The target was the type IV toxin-antitoxin system AbiEi family antitoxin domain-containing protein from Micrococcaceae.

Target sequence: MKVDTALALVDHRWPRQVVASTSDLAAAGLDSRVLTAAVQSGAVFRLRRGAYVRSSYWNTLTPCTAM

Starting minibinder sequence: SLERMLDALRAVFMTLLLPFTPEEEPEIRANMRKLERHLPRSMQREFRRSVDELIEFAKRGPSSAEKERFVEERIRRLRRAA

Each effect described rests on a model's assessment of a predicted interface, so structures and outcomes alike were computed, not measured.

The first mutant changed the binder's alanine 11 to arginine and leucine 39 to glutamine, and it ranked far worse than its parent, the starting design. In helix 1, Arg11 still lay against the target's Val19, while loop residue 39 traded a glancing contact with target Trp58 for equally faint ones with Leu61 and Pro63. Binder Leu35 and His38 lost their packing on target Leu47 and Trp58, respectively. Polar side chains may have suited these nonpolar surroundings poorly, though neither swap could be blamed alone.

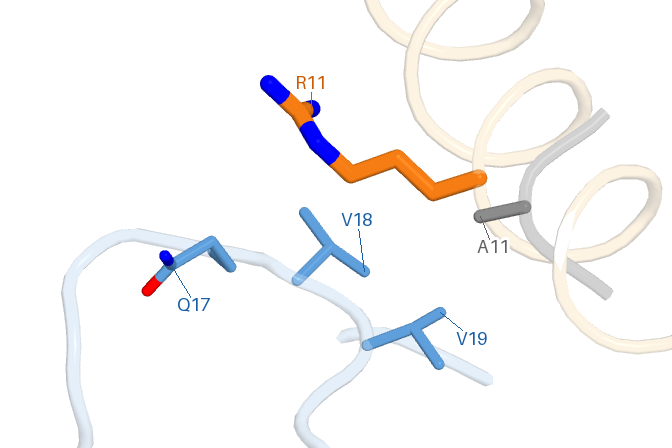
Alanine 11 to arginine, with the old side chain in gray, the new one in orange, and target Gln17, Val18 and Val19 in blue. Each close-up shows one of several predicted models, with close polar atoms joined by dashes; a bond that most other predictions lack is treated as absent in the text.

Swapping methionine 5 to leucine and asparagine 31 to valine decreased the predicted affinity. In helix 2, the binder's Asn31 had formed hydrogen bonds to the backbone of target Arg46 and Leu47. Valine kept the packing against target Phe45 and Leu47, but its side chain had no polar group to make those bonds. In helix 1, Leu5 reached target Leu61 but no longer Pro63. Either loss could have mattered.

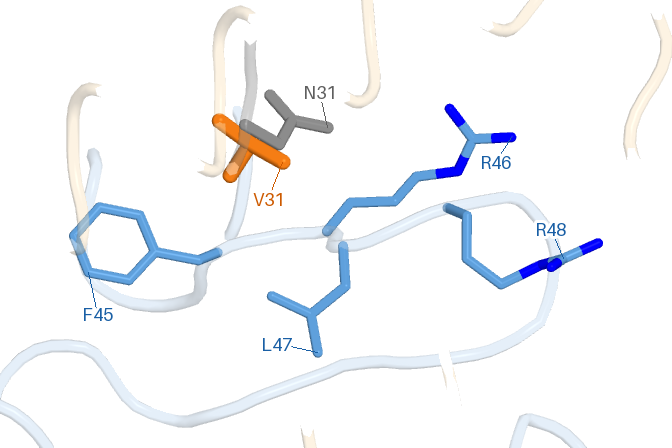
Asparagine 31 to valine, beside target Phe45, Arg46, Leu47 and Arg48.

Arginine 4 to glutamate, together with phenylalanine 20 to tyrosine, was predicted to destabilize the complex greatly. Binder Arg4 had only grazed target Tyr57 and Leu61, and Glu4 grazed Tyr57 alone. Loop residue 20 lost its faint contact with target Arg48 and Arg49. Although binder Glu24 gained interactions with those arginines, Asn31, Met32 and Leu35 all came away from target Leu47, suggesting that the indirect loss of packing outweighed the gains.

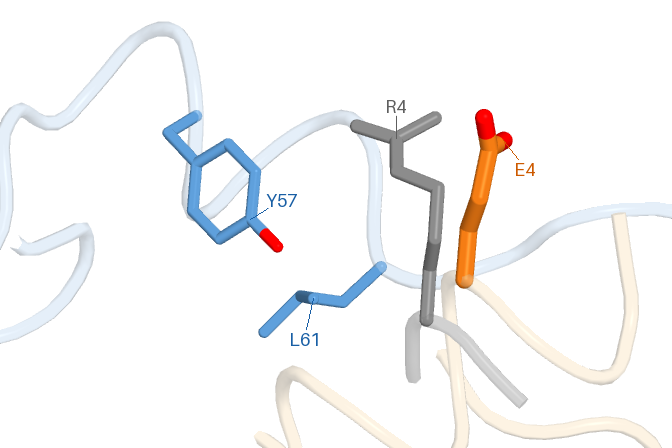
Arginine 4 to glutamate, near target Tyr57 and Leu61.

The single swap of leucine 35 to glutamine ranked far worse. From helix 2, leucine had nestled among the target's Phe45, Leu47 and Trp58. Glutamine kept the aromatic neighbors but lost Leu47, and the binder's helix 1 gained contacts with target Tyr57 and Trp58 while giving up others with Val19, Arg48 and Ala51. The likely cost was placing an amide in a hydrophobic patch, where it would shed water without finding good hydrogen-bond partners.

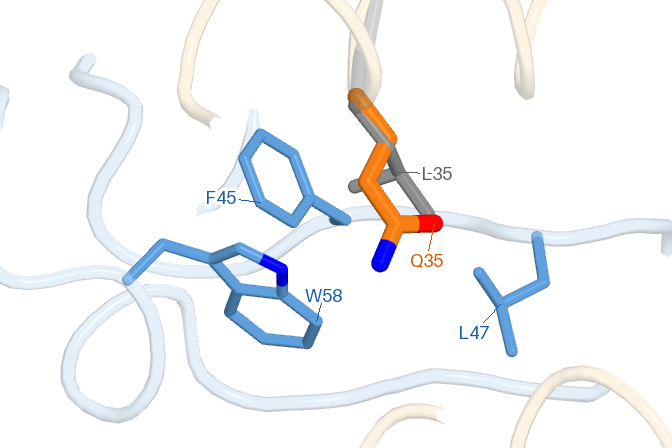
Leucine 35 to glutamine among target Phe45, Leu47 and Trp58, with the old binder laid onto the new pose.

Changing leucine 9 to phenylalanine was predicted to be harmless, ranking about level with the parent. Both side chains rested on target Trp58 from helix 1, although in the mutant binder His38 lost its contact with that ring. The larger aromatic group apparently offered no net advantage, and the starting design remained the parent.

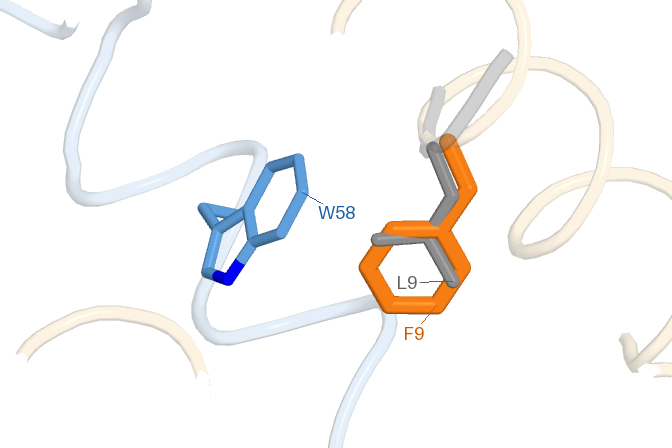
Leucine 9 to phenylalanine, next to target Trp58.

With glutamate 24 to threonine and isoleucine 28 to methionine, both in helix 2, predicted affinity decreased sharply. Neutral Thr24 could not keep the salt bridge to target Arg49 and instead leaned on Arg48, which residue 28 touched before and after. The binder shifted, and its Glu23 took up a bridge to target Arg49, but its Leu9 left target Trp58, its Met32 left target Leu47, and its Thr15 lost a backbone hydrogen bond with target Arg48. The replacement charge pair seemingly could not make up for this wider disturbance.

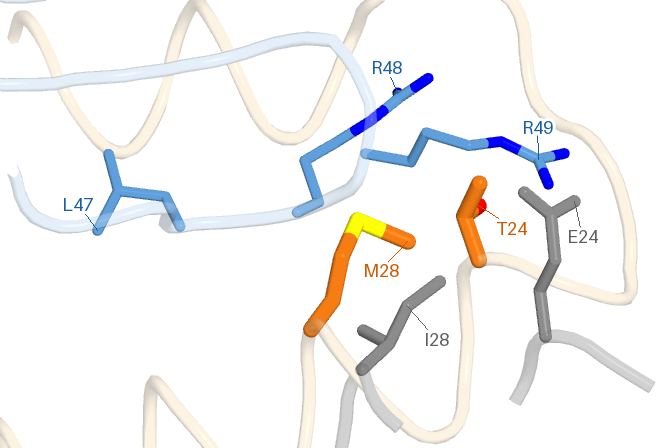
Isoleucine 28 to methionine and glutamate 24 to threonine, with target Leu47, Arg48 and Arg49.

A mutant combining leucine 35 to methionine with proline 40 to isoleucine ranked worse. Methionine, still hydrophobic, preserved the contacts with target Phe45, Leu47 and Trp58. In the loop, binder Pro40 had rested against target Pro63, whereas Ile40 found no lasting partner. Losing that contact or proline's rigidity might explain the result, although a cost from the more flexible methionine could not be excluded.

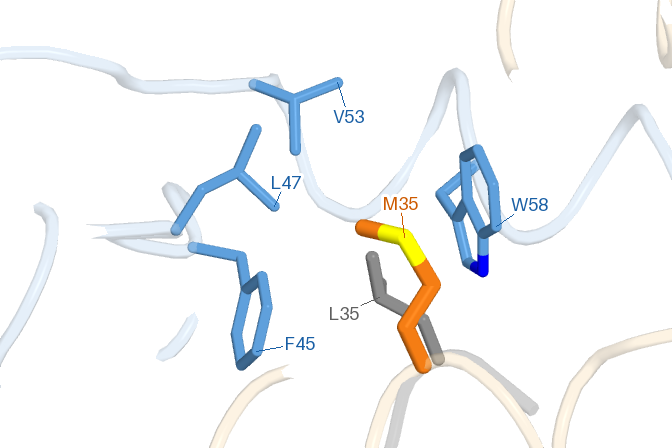
Leucine 35 to methionine, amid target Phe45, Leu47, Val53 and Trp58.

Alanine 8 to leucine and methionine 32 to leucine were together predicted to be very harmful. The small Ala8 of helix 1 had brushed target Val18, Val19, Trp58 and Leu61. Leu8 settled on Leu61, while its binder neighbors Leu9 and Val12 lost target Trp58. In helix 2, Leu32 failed to keep methionine's contact with target Leu47. Extra bulk at one site and shorter reach at the other were both plausible causes.

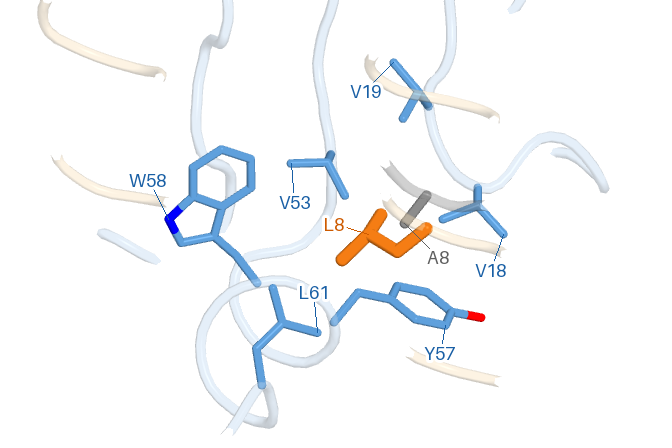
Alanine 8 to leucine, with target Val18, Val19, Val53, Tyr57, Trp58 and Leu61.

Threonine 15 to aspartate, in helix 1, increased the predicted affinity. Threonine had touched target Ala51 and shared a backbone hydrogen bond with target Arg48. Aspartate kept that bond, lay against target Val19 and added a salt bridge to Arg48. Pairing a carboxylate with the positive guanidinium group probably outweighed the loss of binder Leu18's packing and hydrogen bond on the same arginine. Binder Arg4 and Ala8 also gained contact with target Tyr57, and Ala11 moved from target Val19 to Val18. This mutant became the parent.

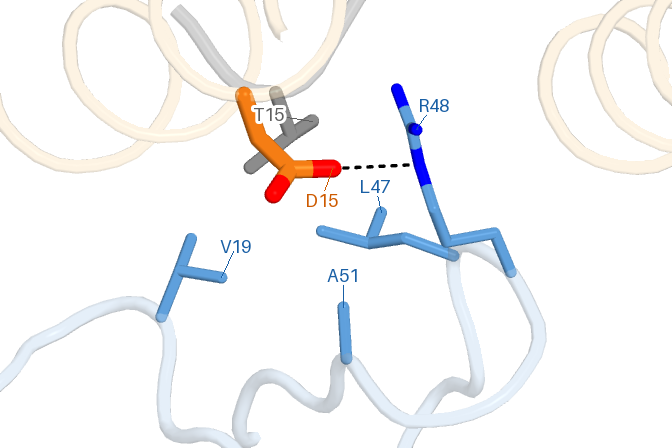
Threonine 15 to aspartate, beside target Val19, Leu47, Arg48 and Ala51.

The next mutant carried alanine 11 to lysine, valine 12 to isoleucine and asparagine 31 to phenylalanine, and ranked far worse than the new parent. Binder Ala11 had touched target Val18, Val12 had touched target Leu47, and Asn31 had hydrogen-bonded to that leucine's backbone. The mutant could not be placed reliably on the target, so its contacts offered no explanation. Crowding by the much larger lysine or phenylalanine was only a possibility.

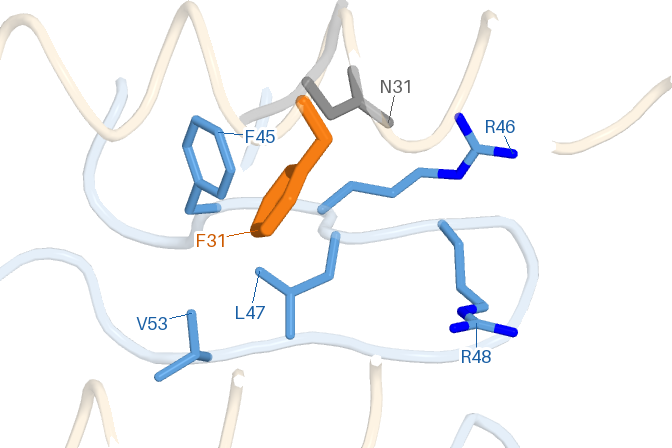
Asparagine 31 to phenylalanine near target Phe45, Arg46, Leu47, Arg48 and Val53, with the mutant laid onto the parent's pose.

Predicted affinity decreased steeply with leucine 18 to glycine, methionine 32 to arginine and leucine 39 to phenylalanine. Binder residue 18 still skimmed target Arg48, and residue 39 still lay on target Trp58. Arg32, however, lost methionine's contact with target Leu47, and binder Asn31 stopped packing there too, despite regaining a hydrogen bond to the backbone of target Arg46. A charge probably fitted poorly beside that leucine, and glycine may also have loosened helix 1.

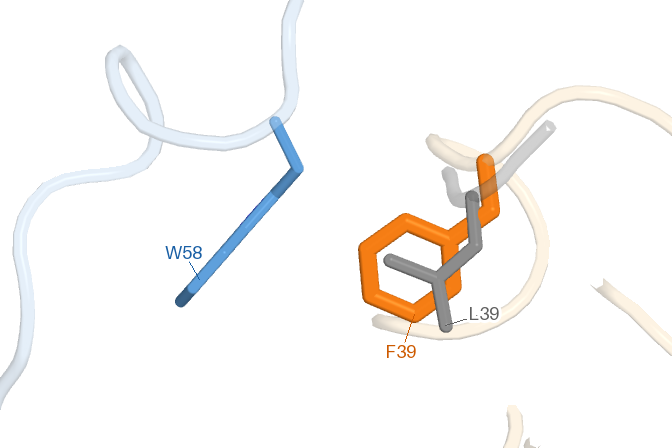
Leucine 39 to phenylalanine, alongside target Trp58.

Leucine 18 to glutamate, paired with histidine 38 to lysine, was predicted to stabilize the complex. In helix 2, Lys38 kept histidine's contact with target Trp58 and also reached Phe45, plausibly because lysine's long hydrocarbon stem can lie along aromatic rings. Glu18 only skimmed target Arg48, as leucine had, though its negative charge may have helped from a distance. Their separate contributions were unknown, and both swaps passed into the parent alongside Asp15.

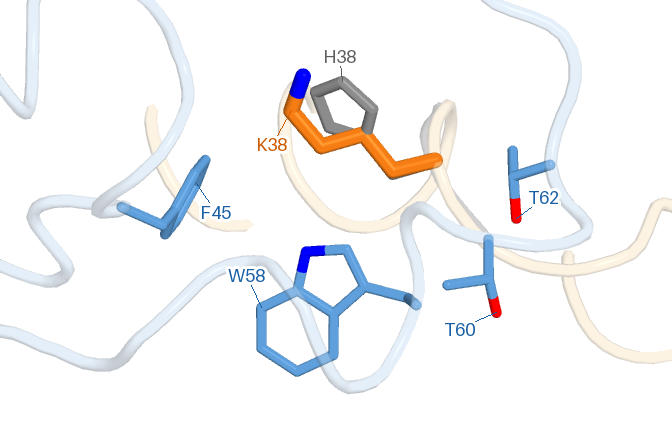
Histidine 38 to lysine, with target Phe45, Trp58, Thr60 and Thr62.

A mutant with valine 12 to isoleucine, proline 19 to histidine and the binder's own arginine 49 to glutamate ranked better. Valine had touched only target Leu47, whereas isoleucine, one carbon larger, reached Val53 and Trp58 as well and appeared to fill the hydrophobic surface more fully. Binder Pro19 had shared a backbone hydrogen bond with target Arg48, while His19 both hydrogen-bonded to that arginine and lay against it. Glu49, in helix 3, stayed clear of the target like its predecessor. Elsewhere, binder Asp15 and Leu16 gained target Leu47 and Met32 gained target Phe45, though some contacts lapsed, including binder Leu9's with target Trp58. All three swaps were carried forward, with no way to credit one alone.

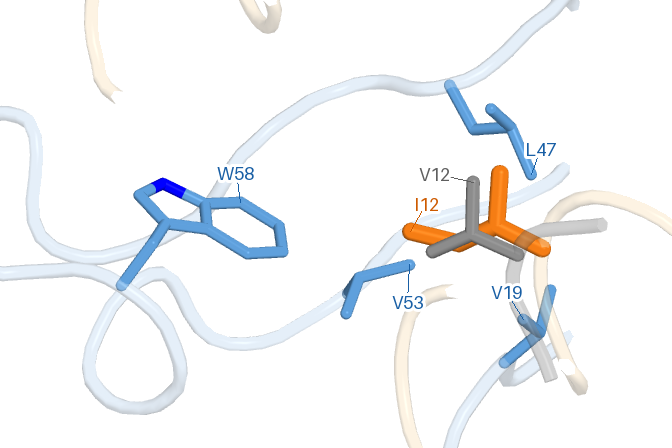
Valine 12 to isoleucine, among target Val19, Leu47, Val53 and Trp58.

Alanine 8 to leucine, now made alone in this parent, was predicted to be strongly destabilizing. Leucine kept alanine's contact with target Tyr57 and added Trp58, but binder Ile12 lost that same tryptophan, and Asn31 shifted its packing from target Leu47 to Phe45. As in the earlier mutant with Leu8, the larger side chain seemed to pry its neighbors off the target's Trp58, so an added contact did not mean a better fit.

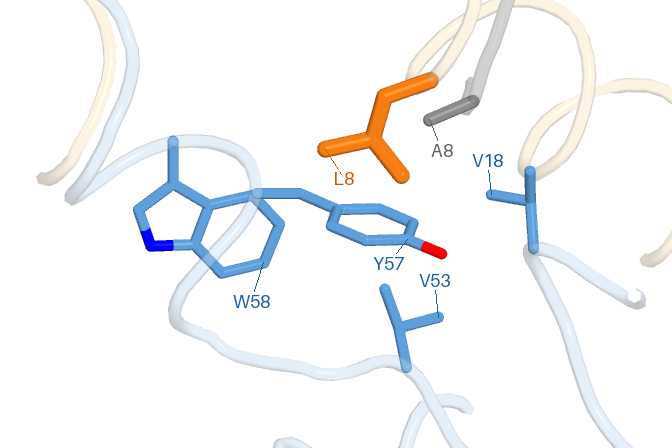
Alanine 8 to leucine, near target Val18, Val53, Tyr57 and Trp58.

Changing arginine 4 to alanine and glutamate 27 to arginine was predicted to be harmful. The binder's long Arg4 had lain against target Tyr57, which alanine could scarcely reach. In helix 2, Glu27 had formed a salt bridge with target Arg46, whereas Arg27 made no stable contact and may have been repelled by it. Binder Leu16 and Asn31 also lost their packing on target Leu47. Each swap removed an interaction, so either could have contributed.

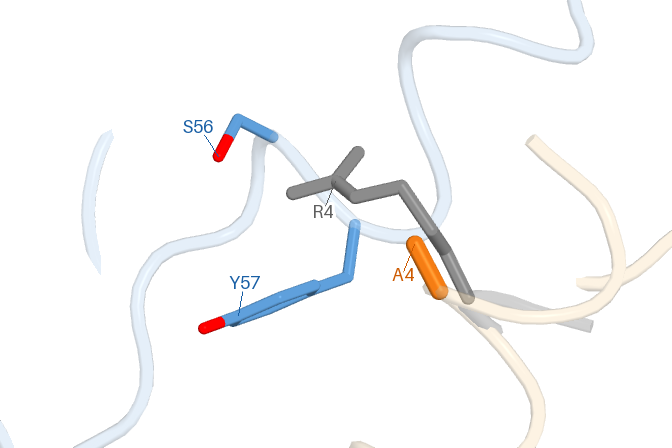
Arginine 4 to alanine, beside target Ser56 and Tyr57.

Aspartate 15 to proline ranked far worse. The binder's aspartate had bridged to target Arg48 while touching Val19 and Leu47, and with proline no dependable arrangement of the complex emerged. The cause could only be inferred from chemistry: proline removed the negative charge and, lacking a backbone amide hydrogen, probably disturbed helix 1.

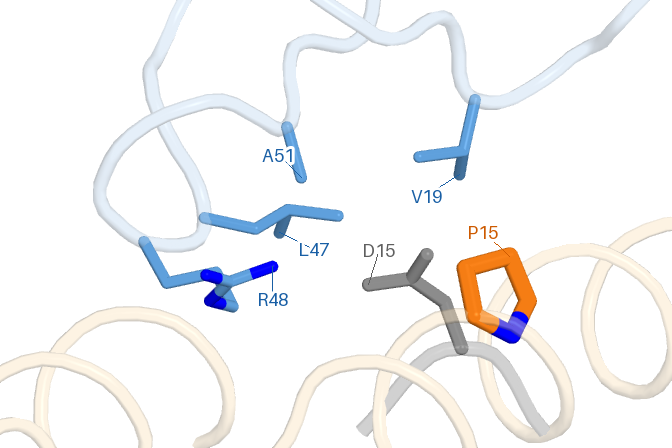
Aspartate 15 to proline, with target Val19, Leu47, Arg48 and Ala51.

Isoleucine 12 to aspartate and methionine 32 to tryptophan together brought a large decrease in predicted affinity. Both new side chains still touched target Leu47, but Asp12 lost target Val53 and Trp58, and Trp32 lost target Phe45. Binder Asp15 and Leu16 also came off target Leu47. A carboxylate on a hydrophobic surface was probably costly, and the rigid indole may have fitted less well than pliable methionine.

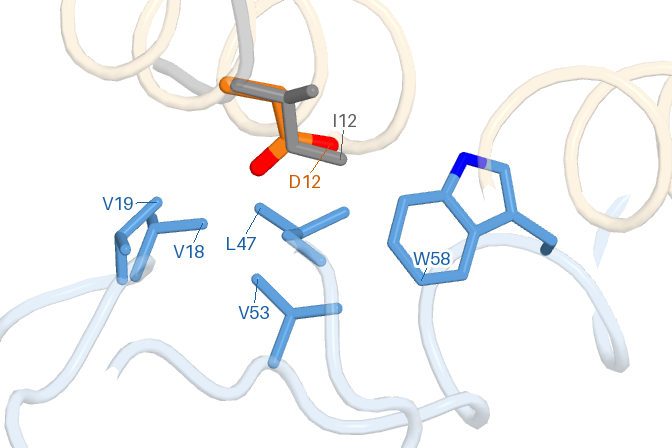
Isoleucine 12 to aspartate, amid target Val18, Val19, Leu47, Val53 and Trp58.

The best design overall was therefore the parent carrying valine 12 to isoleucine, threonine 15 to aspartate, leucine 18 to glutamate, proline 19 to histidine, histidine 38 to lysine and arginine 49 to glutamate. It ranked far better than the start, and its interface was predicted with confidence.

Final sequence: SLERMLDALRAIFMDLLEHFTPEEEPEIRANMRKLERKLPRSMQREFRESVDELIEFAKRGPSSAEKERFVEERIRRLRRAA

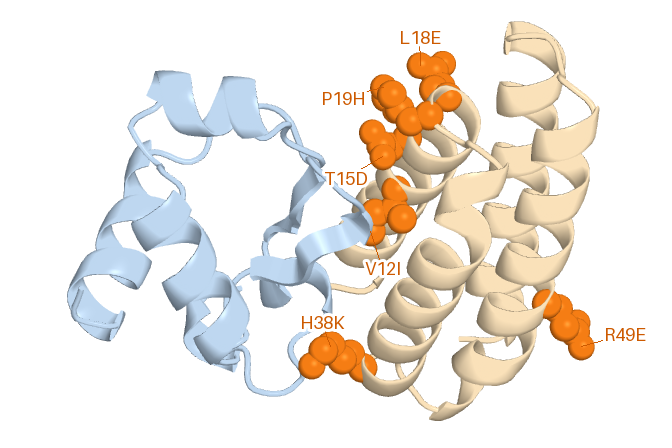
The whole final complex, with the target in pale blue, the binder in pale orange, and side chains that differ from the start as orange spheres.

Against this target, the predictions favored a binder that covered the hydrophobic patch of Phe45, Leu47, Val53 and Trp58 with medium-sized nonpolar side chains. Binder Ile12, Leu16, Met32 and Leu35 filled that role, with the long Lys38 alongside. Binder Arg4 and Met5 lay on target Tyr57, and small alanines at positions 8 and 11 seemed to let helix 1 sit close. Around this core, the predictions favored acidic partners for the target's arginines: binder Asp15 for Arg48, Glu24 for Arg49 and Glu27 for Arg46. Hydrogen bonds from binder His19 to target Arg48, and from binder Asn31 to the backbone of target Leu47, completed the interface.

Single swaps gave the clearest guidance, favoring aspartate at binder position 15 and disfavoring proline there, leucine's bulk at 8 and polar glutamine at 35. Less certainly, because the swaps came in combinations, the predictions also argued against long positive side chains at 11, a charge at 12, removing the acids at 24 and 27, nonpolar residues at 31, and replacing the methionine at 32.